Target, a coil-containing protein from Pseudodesulfovibrio: MNENAKIRELEAQVKRLQKDCAEAYQAFGHLSYYFDDDECKDCEKILDNLAAAANGDPRPHDDLHPWPRGKLTYVPDDEE

Starting antibody Fv, numbered sequentially along VH and VL: VH: QVQLQQPGAELVKPGASVKLSCKASGYDSPFYKIHWVKQRPGHGLEWIGEIDMVILIENYNEKIQKKATLTADKSSSTAFMQLSSLTSEDSAVYYCARRVYFHSEPVWGAGTTVTVSS VL: DILLTQSPAILSVSPGERVSFSCRASQSVDDVLHWYQQRTNGSPRLLIKYATKLLSGIPSRFSGSGSGTDFTLSINSVESEDIANYYCQQTYSRRLTFGSGTKLEIK

Co-folded model of the target and the binder:
């Protein structure tokens, strides 16, 4: 297998990964319908990175914070 | 404040096509979908489909014949819905609505009234 | 698709009365059900999100309850400005659906 054949193989792998990122983006984005305004602040950054990967664009966020391990704070619905 | 601008009315002949626009203005999150909803006079709300404004992938109501085609122009923050082969059953108000991921409060346009007839 | 059935189609009540709107889903949508108000010639307006959460700016006379398949919107003292159509909507599925609607009339 020469270098041109390897390039085509790598391009096919990249296309497959871009599709996986697009599907992950859509699935994760739909999860937003299950959660109200008290969500992880890094979730939008993760979606932004997935969308960029799906589009073949540079990664926008290199500094993702760890997801919080604390407890959820109750916020009454009458004051959002 | 985000607003969705839709033309007020479209008069079209049976058998023709029409392309409806929905332009977002104001502060926008990069993660939003534009939904399209049909309402015939005296009827309820019917979801037509959605388009993701970031990756430009559509999702349609499969129980409705492929009457509508959703597209978007990312650079102008405008979503489009083309309705084809129009009949009197397509006469309705067509709303667009914007939802940002992880924000559950949509913004609605005022709707475009499409009238199919003479 | 998840069918949302609203009953009754028309509610006719006197000012100050309590009224309840019913929405039944063909399968569980957990609490991912929302209530909209639509006045004549108006766009849909979100009242209640996630079955029970009242949106900011909506009068406290509105409330929601239920989970799974059976949901209720209530107005504890109807006012003339509440004349409208009311729709439930589920966003549990990627294929969003609206209920058939209930029209509220004031005698």
């Amino acid at each position: 297998m020469n270098e041109n054949a390897k390039i085509r193989e790598l391009e096919a792998q990249v296309k497959r990964l871009q599709k996986d990122c697009a599907e992950a983006y859509q699935a994760f984005g739909h999860l937003s319908y299950y959660f109200d305004d008290d969500e992880c602040k890094d979730c939008e950054k993760i979606l932004d990175n997935l969308a960029a990967a799906a589009n073949g664009d540079p990664r926008p966020h290199d500094d993702l914070h760890p997801w919080p391990r604390g407890k959820l704070t109750y916020v009454p619905d009458d004051e959002e | 404040q985000v607003q969705l601008q839709q033309p007020g009315a479209e008069l079209v002949k049976p058998g023709a096509s029409v392309k409806l626009s929905c332009k977002a203005s104001g502060y926008d999150s990069p993660f939003y979908k534009i939904h399209w909803v049909k309402q015939r006079p005296g009827h309820g709300l019917e979801w037509i489909g959605e388009i993701d404004m970031v990756i430009l992938i559509e999702n349609y109501n499969e129980k409705i014949q492929k009457k509508a085609t959703l597209t978007a122009d990312k650079s102008s923050s405008t979503a489009f819905m083309q309705l084809s082969s129009l009949t009197s059953e397509d006469s309705a108000v067509y709303y667009c609505a914007r939802r940002v991921y992880f924000h559950s409060e949509p913004v609605w346009g005022a709707g475009t009234t499409v009238t199919v007839s003479s | 698709d998840i069918l949302l059935t609203q009953s009754p189609a028309i509610l006719s009540v006197s000012p100050g009365e309590r009224v309840s709107f019913s929405c039944r889903a063909s399968q569980s949508v957990d609490d991912v059900l929302h209530w909209y108000q639509q006045r004549t010639n108006g766009s849909p307006r979100l009242l209640i999100k996630y079955a029970t959460k009242l949106l900011s700016g909506i009068p406290s006379r509105f409330s929601g309850s239920g989970s799974g398949t059976d949901f209720t919107l209530s107005i504890n003292s109807v006012e003339s400005e509440d004349i409208a159509n009311y729709y439930c909507q589920q966003t549990y599925s990627r294929r969003l659906t609206f209920g058939s609607g209930t029209k509220l009339e004031i005698k």

Every structure and binding outcome described here was computed, and none was measured in an experiment.

## Candidate 1

Glutamate in place of VH Arg99 (CDR-H3), with asparagine in place of VL Lys53 (CDR-L2), was predicted to weaken binding. In the parent sequence, Arg99 packed against target Tyr33 and Lys53 formed a salt bridge with target Asp36. Removing positive charge near an acidic loop may have been costly, but the candidate could not be placed reliably on the target.

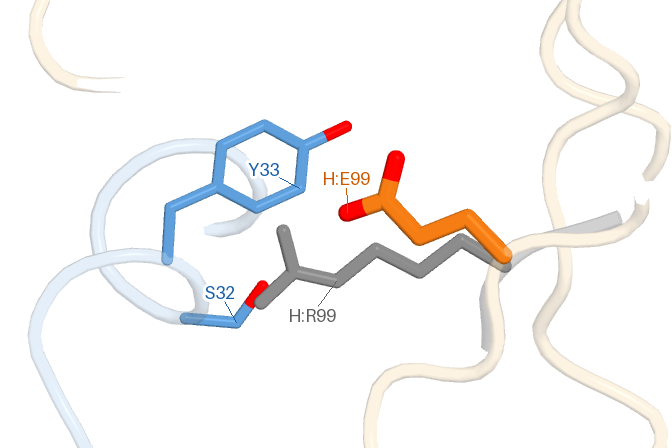
Glutamate in place of VH Arg99, overlaid on the parent's pose by target Ser32 and Tyr33, with the old side chain gray, the new one orange and the target blue. Dashes in these pictures mark polar contacts in a single prediction; only those that persist from model to model count as bonds in the text.

## Candidate 2

With glutamate in place of VH Asp52 (CDR-H2) and phenylalanine in place of VH Arg99, predicted binding was reduced. Asp52 had hydrogen-bonded to target Tyr25 and rested against it. One swap lengthened that acid and the other removed a positive charge, but the pose was too uncertain to reveal their contacts.

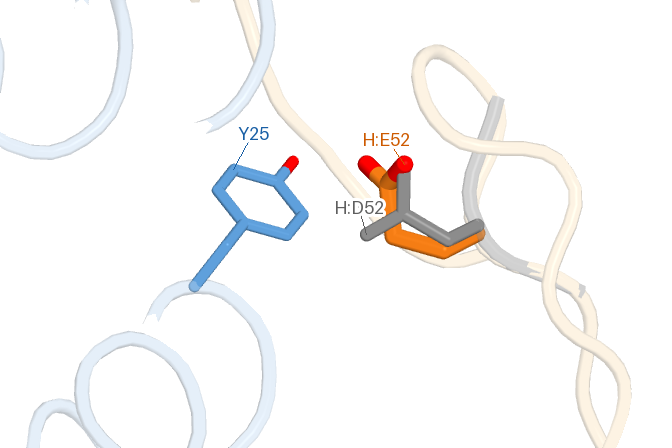
Glutamate in place of VH Asp52, overlaid on the parent's pose near target Tyr25.

## Candidate 3

Phenylalanine in place of VL Arg94 (CDR-L3) was predicted to be roughly neutral. Arginine had lain against target Gln26 and His30. The ring kept only the His30 contact, while the VL Ser93 backbone gained a hydrogen bond to that histidine. Positive charge seemed dispensable here, and the parent was retained.

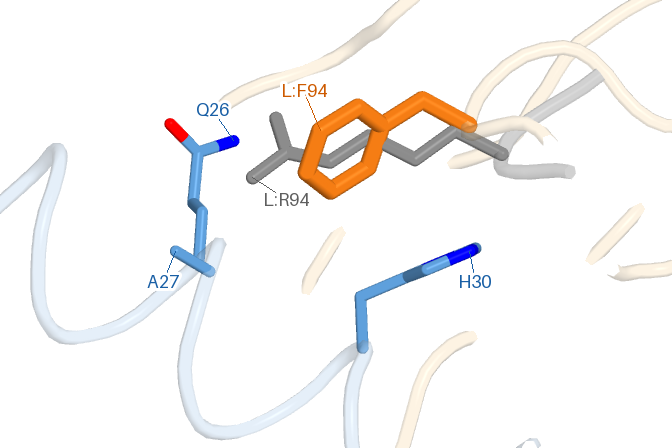
Phenylalanine in place of VL Arg94, with target Gln26, Ala27 and His30.

## Candidate 4

The modelled interaction got stronger with tyrosine in place of VH Val54 (CDR-H2) and alanine in place of VL Val32 (CDR-L1). Valine 54 had offered a backbone hydrogen bond to target Asn55. Tyrosine instead packed on target Tyr25 and Ala51 and hydrogen-bonded to Asp48, a plausible use of a ring with a polar tip. VL Ala32 still touched target Tyr34, and the VL Thr91 backbone gained a bond to target His30. Both swaps were carried forward, their contributions unseparated.

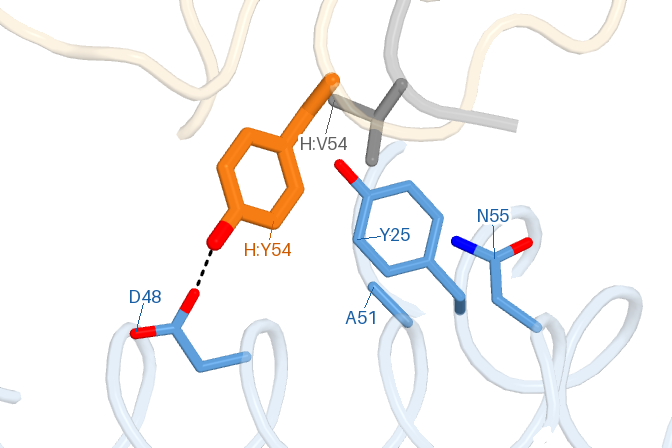
Tyrosine in place of VH Val54, with target Tyr25, Asp48, Ala51 and Asn55.

## Candidate 5

This candidate put tyrosine in place of VH Phe102 (CDR-H3), arginine in place of VL Ser93 and serine in place of VL Arg94. It scored below the parent. Phe102 had nestled among target Phe28, Ser32, Phe35, Cys43 and Leu47, whereas tyrosine only grazed Ser32, suggesting that its hydroxyl fitted this largely nonpolar pocket poorly. VL Arg93 found no lasting partner, and VL Ser94 stayed against target His30.

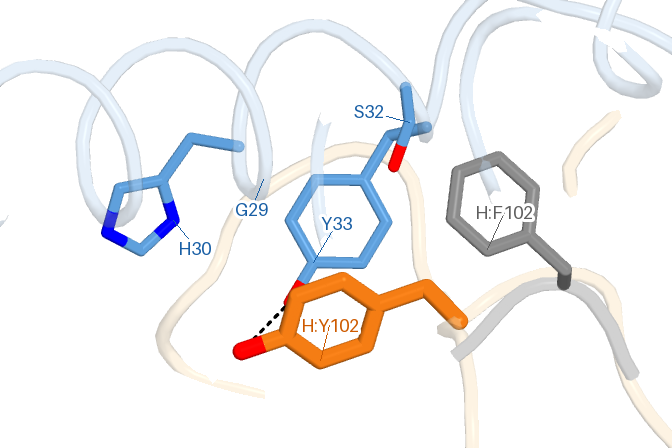
Tyrosine in place of VH Phe102, with the old binder overlaid on the new pose near target Gly29, His30, Ser32 and Tyr33.

## Candidate 6

Serine in place of VH Tyr101 (CDR-H3), tyrosine in place of VL Thr91 and threonine in place of VL Arg94 were together predicted to be deleterious. Tyr101 had covered target Tyr25, Gly29 and Tyr33, a surface probably too broad for serine, which hydrogen-bonded to target Glu44 instead. VL Tyr91 traded the backbone bond to target His30 for packing on Tyr33, while VL Thr94 stayed on His30. The salt bridge from VL Lys49 to target Asp36 also disappeared.

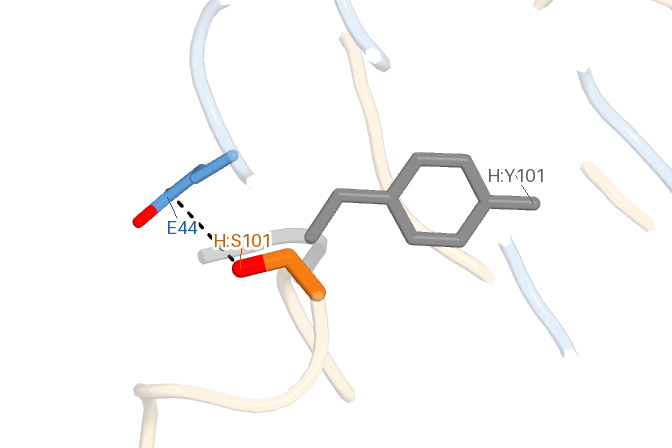
Serine in place of VH Tyr101, with the old binder overlaid on the new pose near target Glu44.

## Candidate 7

Predicted binding fell sharply with tryptophan in place of VH Ile55 (CDR-H2) and methionine in place of VH Phe102. Ile55 had packed on target Tyr25 and Ala51, and Phe102 had filled the pocket by target Leu47. Crowding by tryptophan or a looser fit by methionine was conceivable, but no dependable pose emerged to distinguish them.

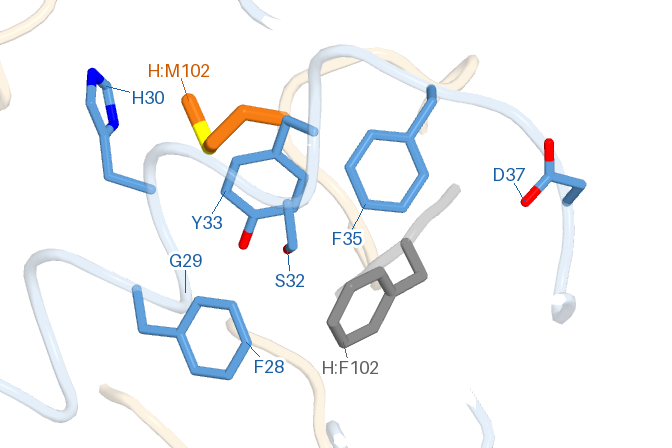
Methionine in place of VH Phe102, overlaid on the parent's pose near target Phe28, Ser32, Phe35 and Asp37.

## Candidate 8

Aspartate in place of VL Thr91 (CDR-L3) was predicted to strengthen binding. Both residues bonded to target His30 through the backbone. Nearby, VL Arg94 gained a salt bridge with target Glu23, and VL Tyr92 lost its backbone bond to His30. The benefit belonged to this single swap, although the contacts did not clearly explain it. Asp91 joined the parent sequence.

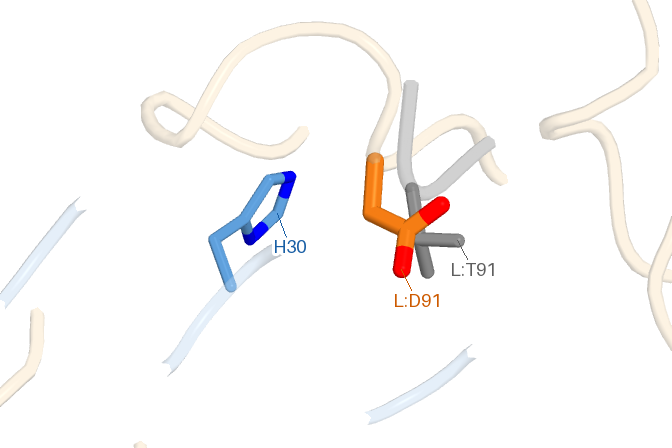
Aspartate in place of VL Thr91, beside target His30.

## Candidate 9

With histidine in place of VH Phe31 (CDR-H1) and glutamate in place of VH Arg99, the candidate scored far below the parent. Histidine gave up phenylalanine's contact with target Glu44 but kept its packing on Tyr25, Leu47 and Asp48, adding hydrogen bonds to Tyr25 and Asp48. Glu99 lost arginine's packing and backbone bond with target Tyr33, making it the likelier culprit, though VH Asp52 and Tyr54 also let go of target Tyr25.

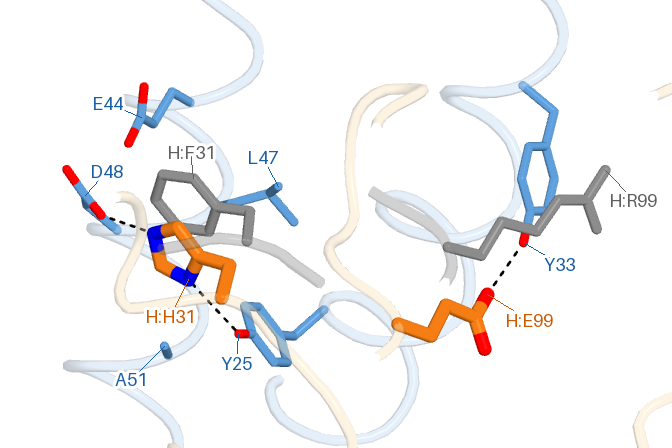
Histidine in place of VH Phe31 and glutamate in place of VH Arg99, with target Tyr25, Tyr33, Leu47 and Asp48.

## Candidate 10

Histidine in place of VH Ser29 (CDR-H1) and threonine in place of VH Ser104 (CDR-H3) made the modelled interaction much weaker. Position 29 stayed marginal, brushing target Glu44 and now Asp48. Ser104 had held target Asp36 through backbone and side-chain hydrogen bonds, while threonine merely skimmed target Tyr33. Threonine keeps the hydroxyl, so its extra methyl may have disturbed a snug arrangement.

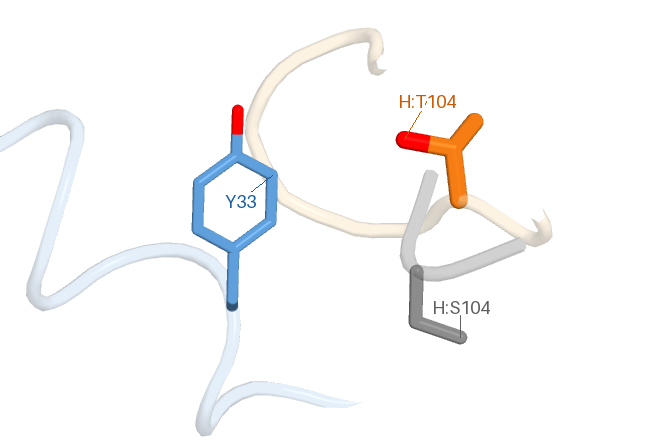
Threonine in place of VH Ser104, with the old binder overlaid on the new pose near target Tyr33.

## Candidate 11

Glutamate in place of VH Arg99, combined with a return to threonine in place of VL Asp91, reduced predicted binding. The antibody adopted a different pose, in which neither position kept a stable contact with its former partner, target Tyr33 and His30 respectively. Because a favorable swap was also undone, glutamate could not take all the blame.

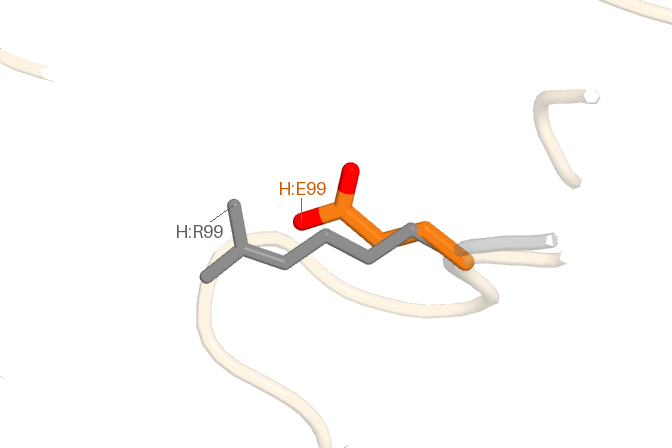
Glutamate in place of VH Arg99, with the old binder overlaid on the new pose and no target residue near enough to draw.

## Candidate 12

Serine in place of VH Arg99 and phenylalanine in place of VH Tyr101 were predicted to be strongly deleterious. Short Ser99 hardly reached target Tyr33. Phe101 preserved the packing on target Tyr25, Gly29 and Leu47 but also lost Tyr33. Every candidate lacking Arg99 had now scored below its parent, hinting that arginine's reach and charge mattered, although it was never swapped alone.

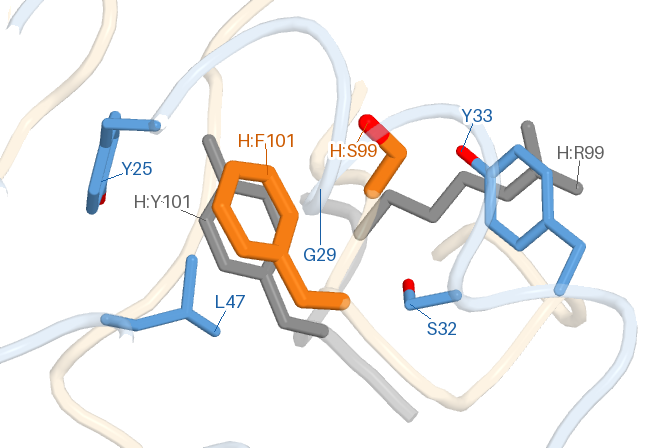
Phenylalanine in place of VH Tyr101 and serine in place of VH Arg99, with target Tyr25, Gly29, Tyr33 and Leu47.

## Candidate 13

Predicted binding was greatly reduced by methionine in place of VH Tyr101 together with isoleucine in place of VL Tyr50 (CDR-L2). Met101 retained target Tyr25, Gly29 and Leu47 but not Tyr33, and Ile50 still packed on target Tyr34. Backbone bonds from VH Phe102 to target Asp37 and from VH Ser104 to target Asp36 vanished. Losing both rings may have loosened the seating of CDR-H3.

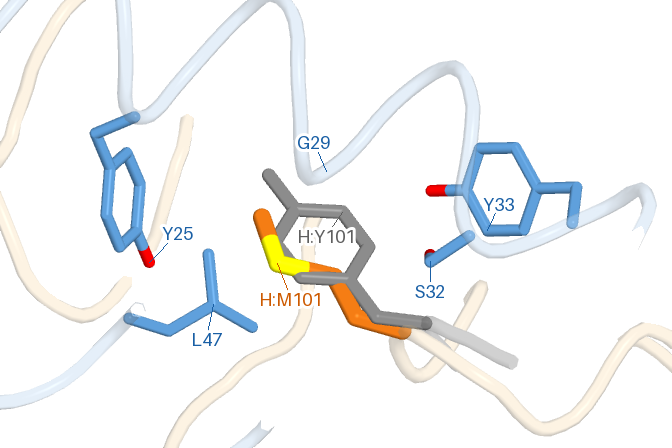
Methionine in place of VH Tyr101, with target Tyr25, Gly29, Tyr33 and Leu47.

## Candidate 14

A candidate with serine in place of VH Tyr101 and tryptophan in place of VL Tyr92 (CDR-L3) scored well below the parent. Tyr92 had only grazed target His30, whereas Tyr101 had spanned target Tyr25, Gly29, Tyr33 and Leu47. Losing that broad contact was a plausible cause, but the new pose was too doubtful to interpret.

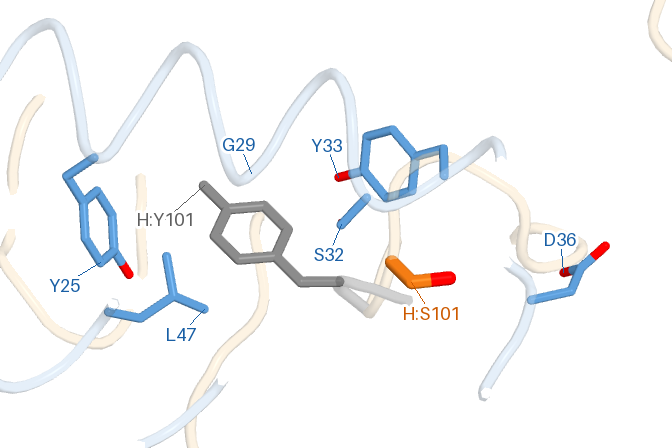
Serine in place of VH Tyr101, overlaid on the parent's pose near target Tyr25, Gly29, Tyr33 and Leu47.

## Candidate 15

Phenylalanine in place of VH Asp52 and leucine in place of VL Arg94 left predicted binding essentially unchanged. Phe52 exchanged the hydrogen bond to target Tyr25 for packing across Tyr25 and Gln26. Leu94 stayed on target His30 but could not form the salt bridge with Glu23. Nonpolar contact may have offset the lost polar bonds, and neither swap was kept.

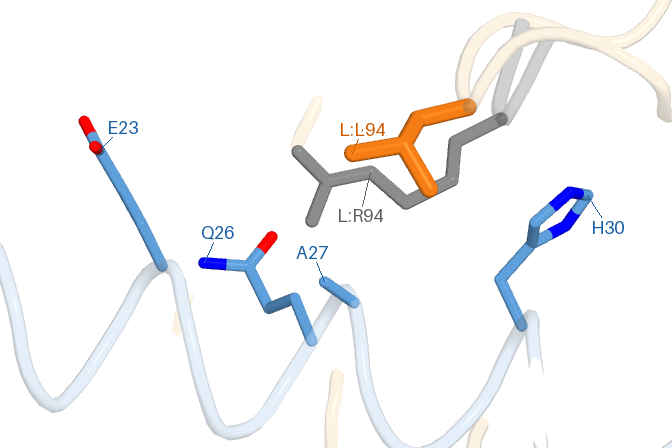
Leucine in place of VL Arg94, with target Glu23, Gln26, Ala27 and His30.

## Candidate 16

Histidine in place of VH Phe31 and arginine in place of VH His103 (CDR-H3) improved predicted binding. His31 again added hydrogen bonds to target Tyr25 and Asp48. His103 had scarcely met target Tyr33 and Asp36, but the longer, positive arginine packed against Asp38 and formed a salt bridge with it, probably suiting this acidic loop. Both swaps were kept. The result also supported Glu99 as the liability in candidate 9, without showing that His31 helped by itself.

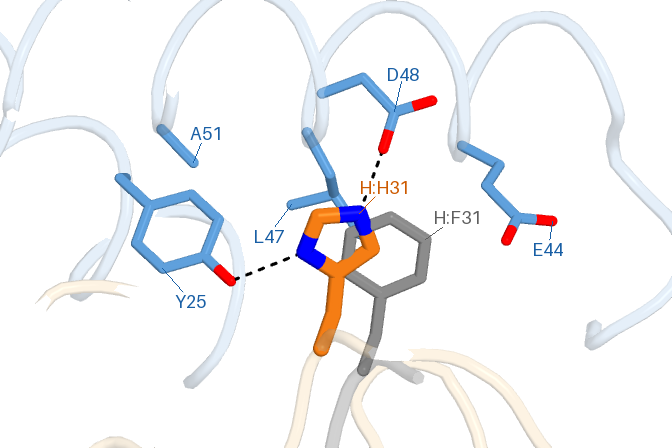
Histidine in place of VH Phe31, with target Tyr25, Glu44, Leu47 and Asp48.

## Candidate 17

Phenylalanine in place of VH Tyr101, leucine in place of VH Phe102 and phenylalanine in place of VL Ala32 were jointly predicted to be beneficial. Phe101 kept all of tyrosine's packing, including target Tyr33, so the hydroxyl appeared unnecessary. Leu102 preserved the backbone bonds to target Ser32 and Asp37 and the packing on Ser32, Cys43 and Leu47, exchanging Phe28 and Phe35 for Asp38 and Glu44. VL Phe32 packed on target Tyr34, which alanine had by then only brushed. All were carried forward, with none individually credited.

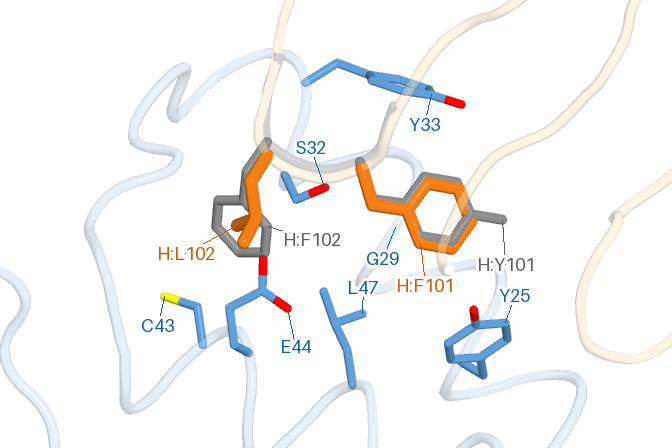
Leucine in place of VH Phe102 and phenylalanine in place of VH Tyr101, with target Tyr25, Ser32, Tyr33, Cys43 and Leu47.

## What the predictions favored

Candidate 17 was the best overall, scoring far above the starting antibody with a confidently modelled interface.

Its sequence: VH: QVQLQQPGAELVKPGASVKLSCKASGYDSPHYKIHWVKQRPGHGLEWIGEIDMYILIENYNEKIQKKATLTADKSSSTAFMQLSSLTSEDSAVYYCARRVFLRSEPVWGAGTTVTVSS VL: DILLTQSPAILSVSPGERVSFSCRASQSVDDFLHWYQQRTNGSPRLLIKYATKLLSGIPSRFSGSGSGTDFTLSINSVESEDIANYYCQQDYSRRLTFGSGTKLEIK

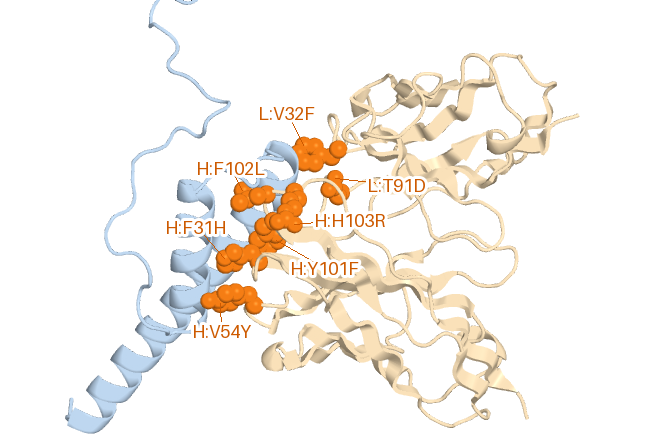
The final complex, with the target pale blue, the binder pale orange and side chains differing from the start as orange spheres.

Since most swaps came in groups, these preferences were largely inferred. On the target's helical face, the predictions favored an aromatic ring at VH 101 over Tyr25, Gly29, Tyr33 and Leu47, and leucine or phenylalanine at VH 102 by Ser32 and Cys43. Target Tyr33 was best served with VH Arg99 retained, and target Tyr34 with rings at VL 32 and 50. VH His31, Tyr54 and Ile55 covered the patch formed by target Tyr25, Asp48 and Ala51.

The acidic target loop favored positive charges and hydrogen-bond donors: VH Arg103 for Asp38, and VL Lys49 and VH Ser104 for Asp36. Near target His30, aspartate was preferred to threonine at VL 91, while VL 94 tolerated large nonpolar side chains.

The predictions argued against replacing VH Arg99, removing the ring at VH 101, putting tyrosine or methionine at VH 102, or enlarging VH Ser104 to threonine.